Nanobody variants against Heteroconchia acylphosphatase

The target was acylphosphatase from Heteroconchia.

Target sequence: MTDYPNYTDPSRFLSVDFEIVGLVQGVFFRKYALHAANKLGVTGWIKNTRTGGITGNIQGDKGRVALMKEWLCTVGSPQCVILACKFSNERELINLDHHHFTISPSDW

Starting nanobody (VHH), numbered sequentially along the chain: QLQLVESGGGLVQAGGSMRLSCAASGTLKPAPMGWHRQAPGKQRELVAKIFVDITYYDDSVKGRFTISRDNTKNTVYLQMNSLKVEDTAVYYCAAATRENPGTLYWGQGTQVTVSS

This is the structural model for those sequences.
């Protein structure tokens, strides 16, 4: 066993976009997601949408991304109501595109 | 199907301690679990929840209650210290799954009664 990445593996990380539908704005969802992302060890970004939902991207080790997906779909903030979660653009990465998890400005 | 089995309720004097347990069966992956309570004449309220090592506590119980999970037994505990008469309620274990994110699965509840 070595301490270095195995270069025969084509990728080390996973990137996935997400959309959360429900009563998820005005309930500190993004604040709790930032905390969860830091605890679980994923990077990316999150923002409110004009349609009342939440969208973003998560990146990191595949196991850690899987845990963050579960958090986004089943936990959320204390006062939110999650009705659906969608994931898209799932792809493998050799290098992370984001080095932190950030709350992005809204488009409006 | 997900099933939740609670234990540990009963009668305790104010200032005392009690530990509730909730064993989950029927799921093969991590699920958020938590405790809610319903006092007479009040709505059911979230007390604490846990997912992996991420925890949440209602302000009324912070510093007195601790939620924890035994990863090997798929069991969640609520350690309740410095109990107050106001903590008297039926305590319900709850869990959510990704397959039905808008729905909580509930245990049958266990009565906790705190006497002065």

All structures here, and every gain or loss in binding, were computed rather than measured.

The first variant, F51T/I54D, was predicted to bind far worse than the starting design, which remained the template. Binder Phe51 in CDR2 had nestled among target Leu67, Glu70, Trp71 and Val75, and binder Ile54 had rested against target Ala36, Lys39 and Leu40. The variant could not be placed reliably. Polar side chains probably suited this largely nonpolar helical surface poorly, though the two effects could not be separated.

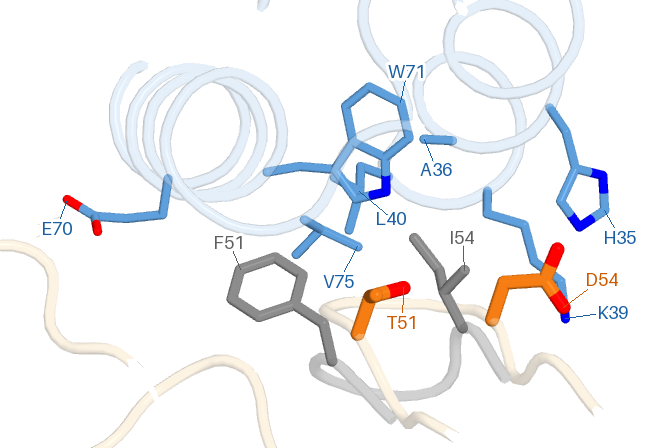
F51T/I54D overlaid on the template's pose near target Ala36, Lys39, Leu40 and Trp71, with old side chains gray, new ones orange and target residues blue. Throughout, dashed lines are the polar contacts of just the one model drawn; the discussion ignores those that don't recur across predictions.

With K29F/F51L, computed binding went down sharply. Binder Lys29 had no stable contact to lose, whereas Phe51 had touched four target residues, and no dependable pose emerged afterwards. Leucine is hydrophobic but lacks the broad aromatic face, a plausible cause, although the new Phe29 may also have contributed.

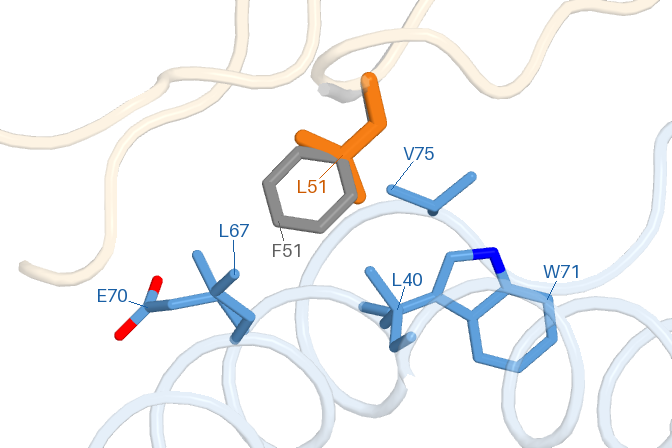
F51L overlaid on the template's pose, with target Leu67, Glu70, Trp71 and Val75.

P32Y, in CDR1, had a negative predicted effect. The binder's compact proline had fitted against target Thr74 and Val75 at the end of a helix. Tyrosine may have been too large for that spot, but its placement was too uncertain to tell.

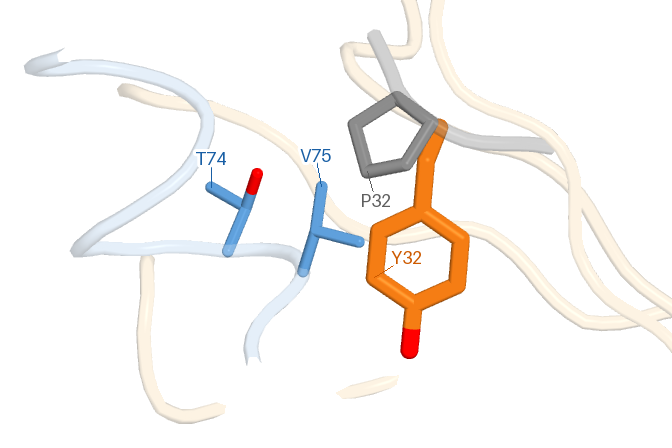
P32Y beside target Thr74 and Val75.

K49M/F51I was strongly disfavored by the calculation. Binder Lys49 had donated a hydrogen bond to the backbone of target Val75, which a methionine side chain cannot do, and isoleucine removed the ring that had lain against target Trp71 and its neighbors. With no trustworthy model of the complex, either loss could have been responsible.

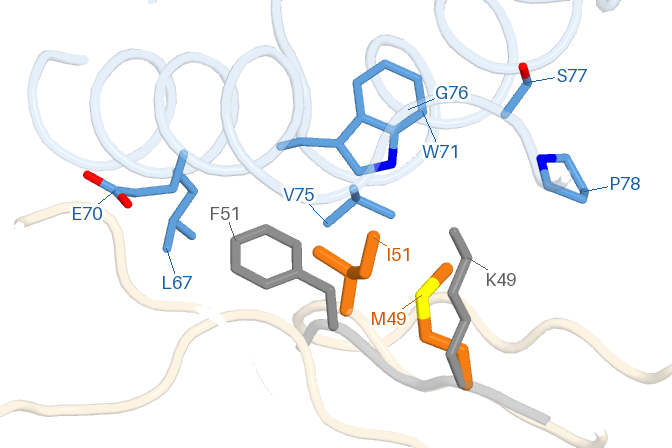
K49M/F51I overlaid on the template's pose, with target Leu67, Trp71, Val75 and Pro78.

For K29R/A96S/N100R, predicted affinity increased, and this variant became the template. Where binder Lys29 had found no lasting partner, Arg29 formed a salt bridge with target Glu70. Binder Ala96 had only grazed target Thr74, while Ser96 hydrogen bonded to its backbone. Position 100 made no consistent contact before or after. The two new polar interactions were the likeliest explanation, but no edit was tested alone.

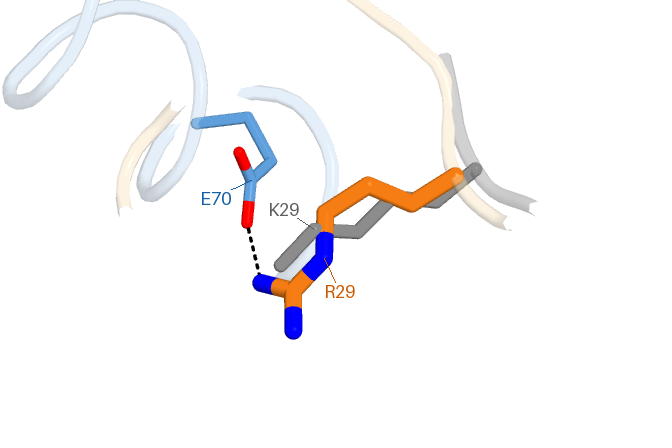
K29R with target Glu70.

F51W was predicted to bind worse than the new template. Binder Trp51 kept all of phenylalanine's partners, reached target Leu40 and added a hydrogen bond to target Glu70. The contacts therefore did not explain the result; perhaps the larger ring fitted only with some strain.

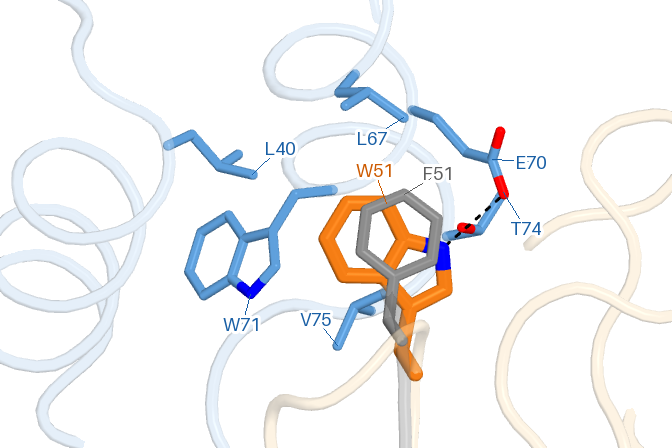
F51W among target Leu40, Leu67, Glu70, Trp71 and Val75.

The predicted effect of P32V/R98A was strongly negative. In the template, binder Pro32 sat against target Thr74 and Val75, while binder Arg98 made a salt bridge with target Glu70 and leaned on target Cys73 and Phe87. The variant had no well-defined binding position, and this pair alone could not show which edit mattered.

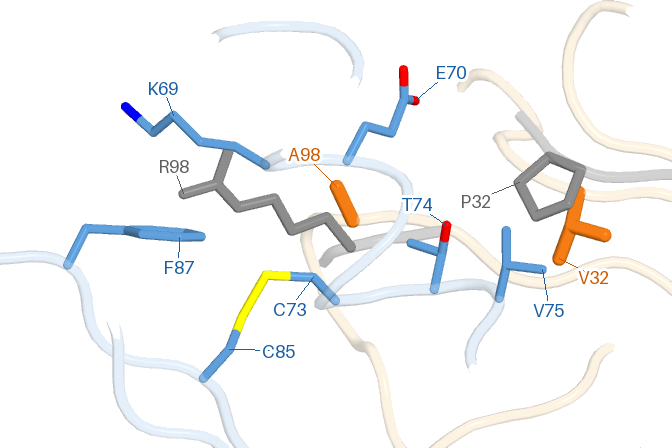
P32V/R98A with target Lys69, Glu70, Cys73, Thr74, Val75 and Phe87.

P32L/K49I lowered computed binding by a wide margin. Both binder positions had engaged target Val75, Pro32 through packing and Lys49 through its hydrogen bond. Leucine added bulk at one and isoleucine removed the donor at the other. Either could have disturbed the fit, but the modelled pose was too doubtful to decide.

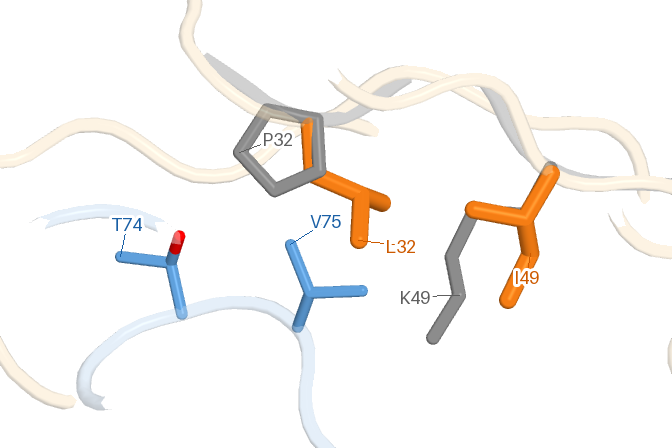
P32L/K49I overlaid on the template's pose beside target Thr74 and Val75.

R98A on its own was favored by the calculation and was carried forward. The binder gave up Arg98's salt bridge and its packing against target Cys73 and Phe87, leaving Ala98 just brushing target Glu70 and Thr74. Binder Ser96 also lost its hydrogen bond, while binder Ala31 settled onto target Thr74. Arginine may have cost more than it returned: it is expensive to desolvate, and in the starting model it lay near the like charge of target Lys69. Since P32V/R98A came from the same template, this result pointed to P32V as the damaging edit in that pair.

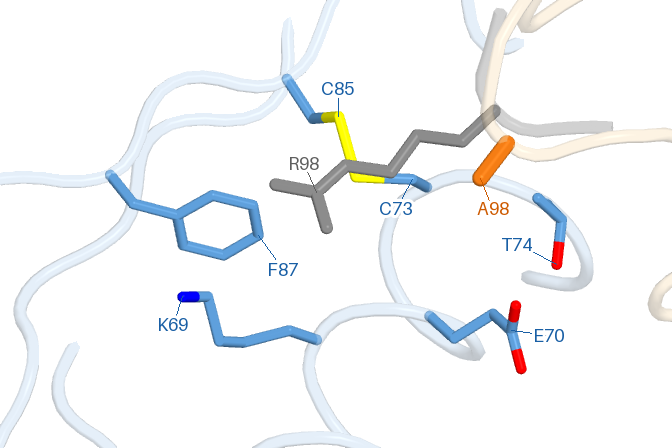
R98A with target Lys69, Glu70, Cys73, Thr74 and Phe87.

With G102L in CDR3, predicted affinity decreased steeply. Binder Gly102 had made a backbone-to-backbone hydrogen bond with Ile82 on a target strand. Leu102 touched the same residue, but the bond was gone, suggesting that a bulky side chain kept the two main chains from pairing.

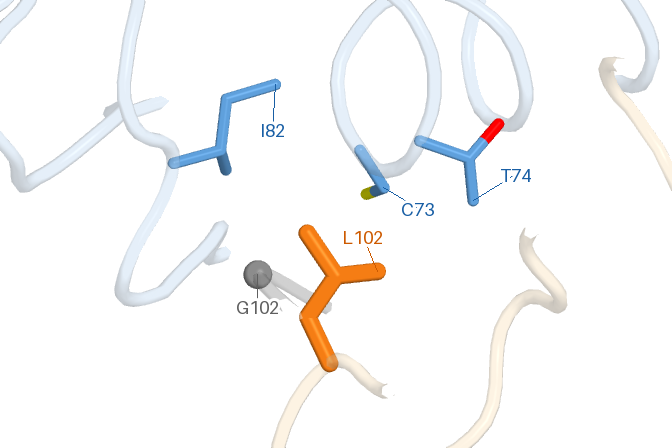
G102L near target Cys73, Thr74 and Ile82.

P32S/S96A was predicted to bind better and became the template. Binder Ser32 traded proline's packing for a hydrogen bond to the backbone of target Thr74. Binder Ser96, by then only skimming Thr74, returned to an alanine that sat against it, and binder Lys49 gained packing with target Val75. Carbonyls at the end of a helix often lack partners, so a small donor plausibly suited this site, though the gain could not be assigned to either edit.

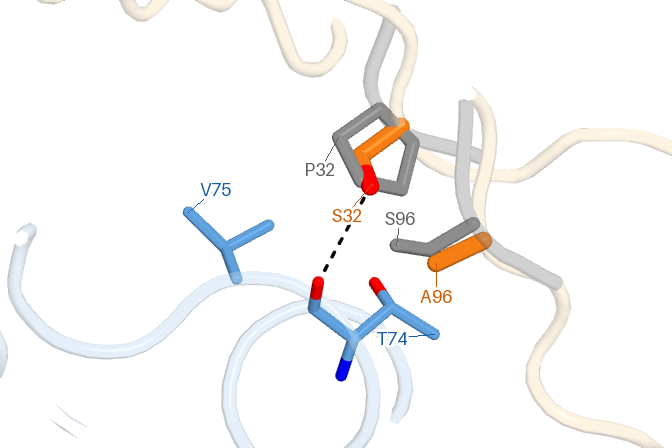
P32S/S96A beside target Thr74 and Val75.

The calculation strongly disfavored A96L. Both alanine and leucine at this binder position lay against target Thr74, so the contacts offered no clear reason. Leucine found no additional partner, and its bulk may simply have crowded a close fit.

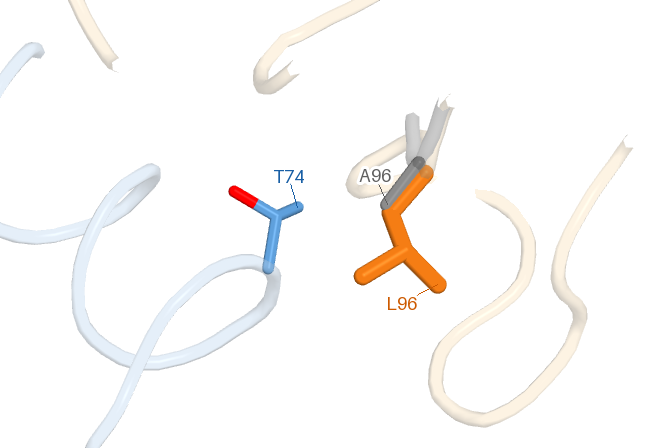
A96L beside target Thr74.

G102V was predicted to bind far worse. Binder Val102 met target Cys73 and Thr74, but glycine's main-chain hydrogen bond to target Ile82 disappeared, as it had with leucine. New side-chain packing apparently could not replace the close backbone approach that glycine allowed.

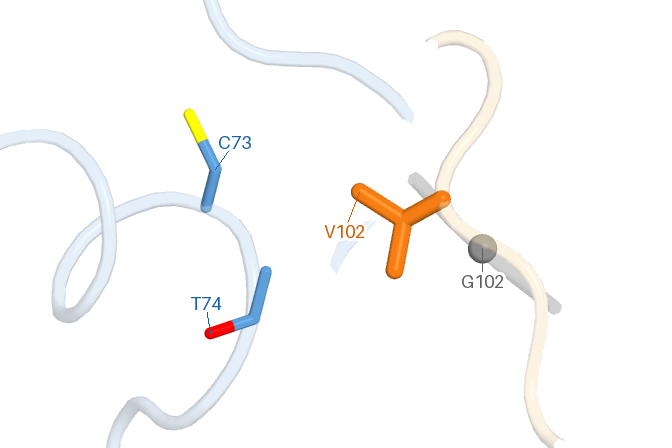
G102V near target Cys73 and Thr74, with the template overlaid on the variant's pose.

Computed binding went down with Y56N. Binder Tyr56 had rested on Pro78 in a target loop, whereas Asn56 contacted target Tyr32 instead. Aromatic rings pair well with proline, and the small amide probably recovered little of that interaction.

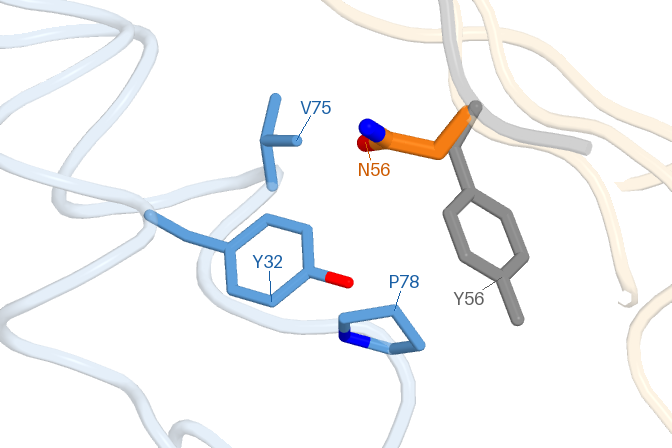
Y56N with target Tyr32, Val75 and Pro78.

For S32Q/D53G, the predicted effect was negative. Binder Gln32 kept the hydrogen bond to target Thr74 and added packing against Thr74 and Val75, while binder Val52 gained contact with target Leu40. Binder Asp53 had only a glancing contact with target Lys39, which glycine lost. These changes did not readily explain the decline. Immobilizing a longer side chain or loosening CDR2 with glycine could each have carried a cost.

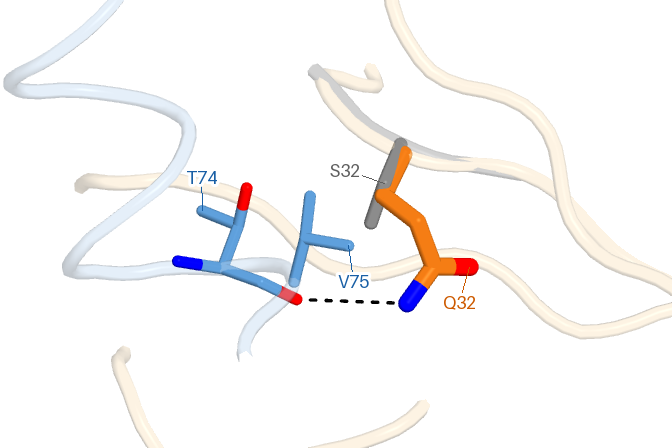
S32Q beside target Thr74 and Val75.

P101G decreased predicted affinity. Binder Pro101 had lain against target Cys85, while Gly101 only lightly touched target Cys73 and Thr74. Binder Tyr56 picked up contact with target Tyr32, but binder Ser32 and Gly102 both lost their hydrogen bonds to the target backbone. The proline probably held CDR3 in shape as well as supplying a contact.

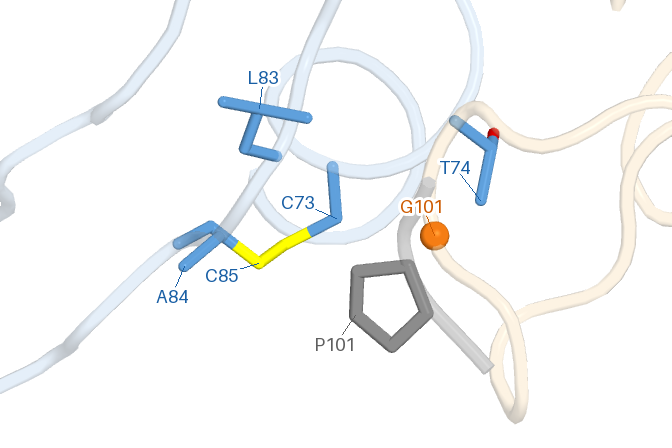
P101G with target Cys73, Thr74, Leu83, Ala84 and Cys85.

Y56D was heavily disfavored by the calculation. Like asparagine, binder Asp56 gave up target Pro78 for target Tyr32. The two replacements are nearly the same size, so the larger drop suggested an added penalty for bringing a negative charge to this surface.

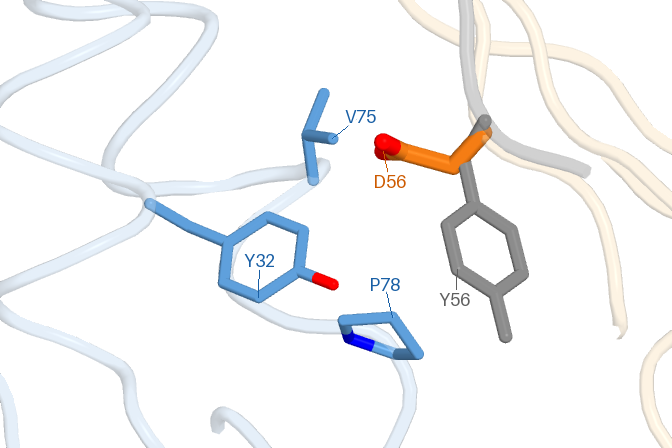
Y56D with target Tyr32, Val75 and Pro78.

The best design overall was the template produced by P32S/S96A. It differed from the start by K29R/P32S/R98A/N100R, had a confidently modelled interface, and was predicted to bind far better than the starting nanobody.

Final sequence: QLQLVESGGGLVQAGGSMRLSCAASGTLRPASMGWHRQAPGKQRELVAKIFVDITYYDDSVKGRFTISRDNTKNTVYLQMNSLKVEDTAVYYCAAATAERPGTLYWGQGTQVTVSS

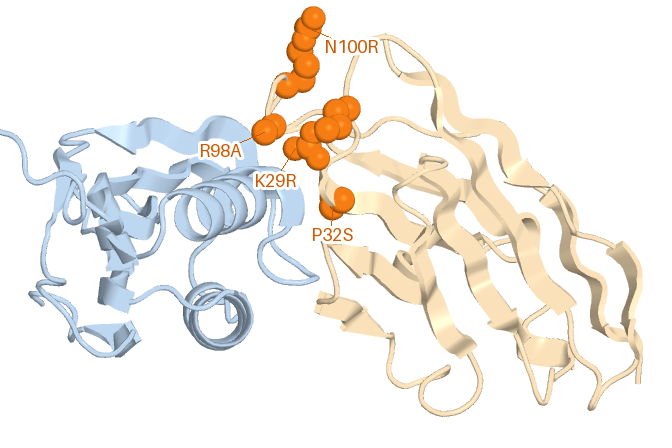
The final complex, with the target pale blue, the binder pale orange and side chains that differ from the start as orange spheres.

Taken together, the predictions favored a binder that covered the target's helices with hydrophobic CDR2 side chains. Binder Phe51 lay among target Leu67, Glu70, Trp71 and Val75, flanked by binder Val52 and Ile54. Phenylalanine was preferred to tryptophan, and every variant with a smaller residue there fared poorly, although each carried a second edit. Binder position 56 did best with its aromatic ring against target Pro78.

The predictions also favored hydrogen bonds to the target's backbone, from binder Ser32 to target Thr74, binder Lys49 to target Val75, and binder Gly102 to target Ile82, with a rigid Pro101 alongside in CDR3. Around target Thr74 the preferred binder residues were small: Ala31, Ser32, Ala96 and Ala98. In the best design, binder Arg29 supplied the salt bridge to target Glu70, while Arg100 was carried along with no evident role.

On the binder, the calculations argued against bulk at positions 32, 96 and 102, glycine at 101, and short polar side chains, especially acidic ones, at 56. Extra contacts alone were a poor guide, since Trp51 and Arg98 each made more than the residue that was predicted to bind better.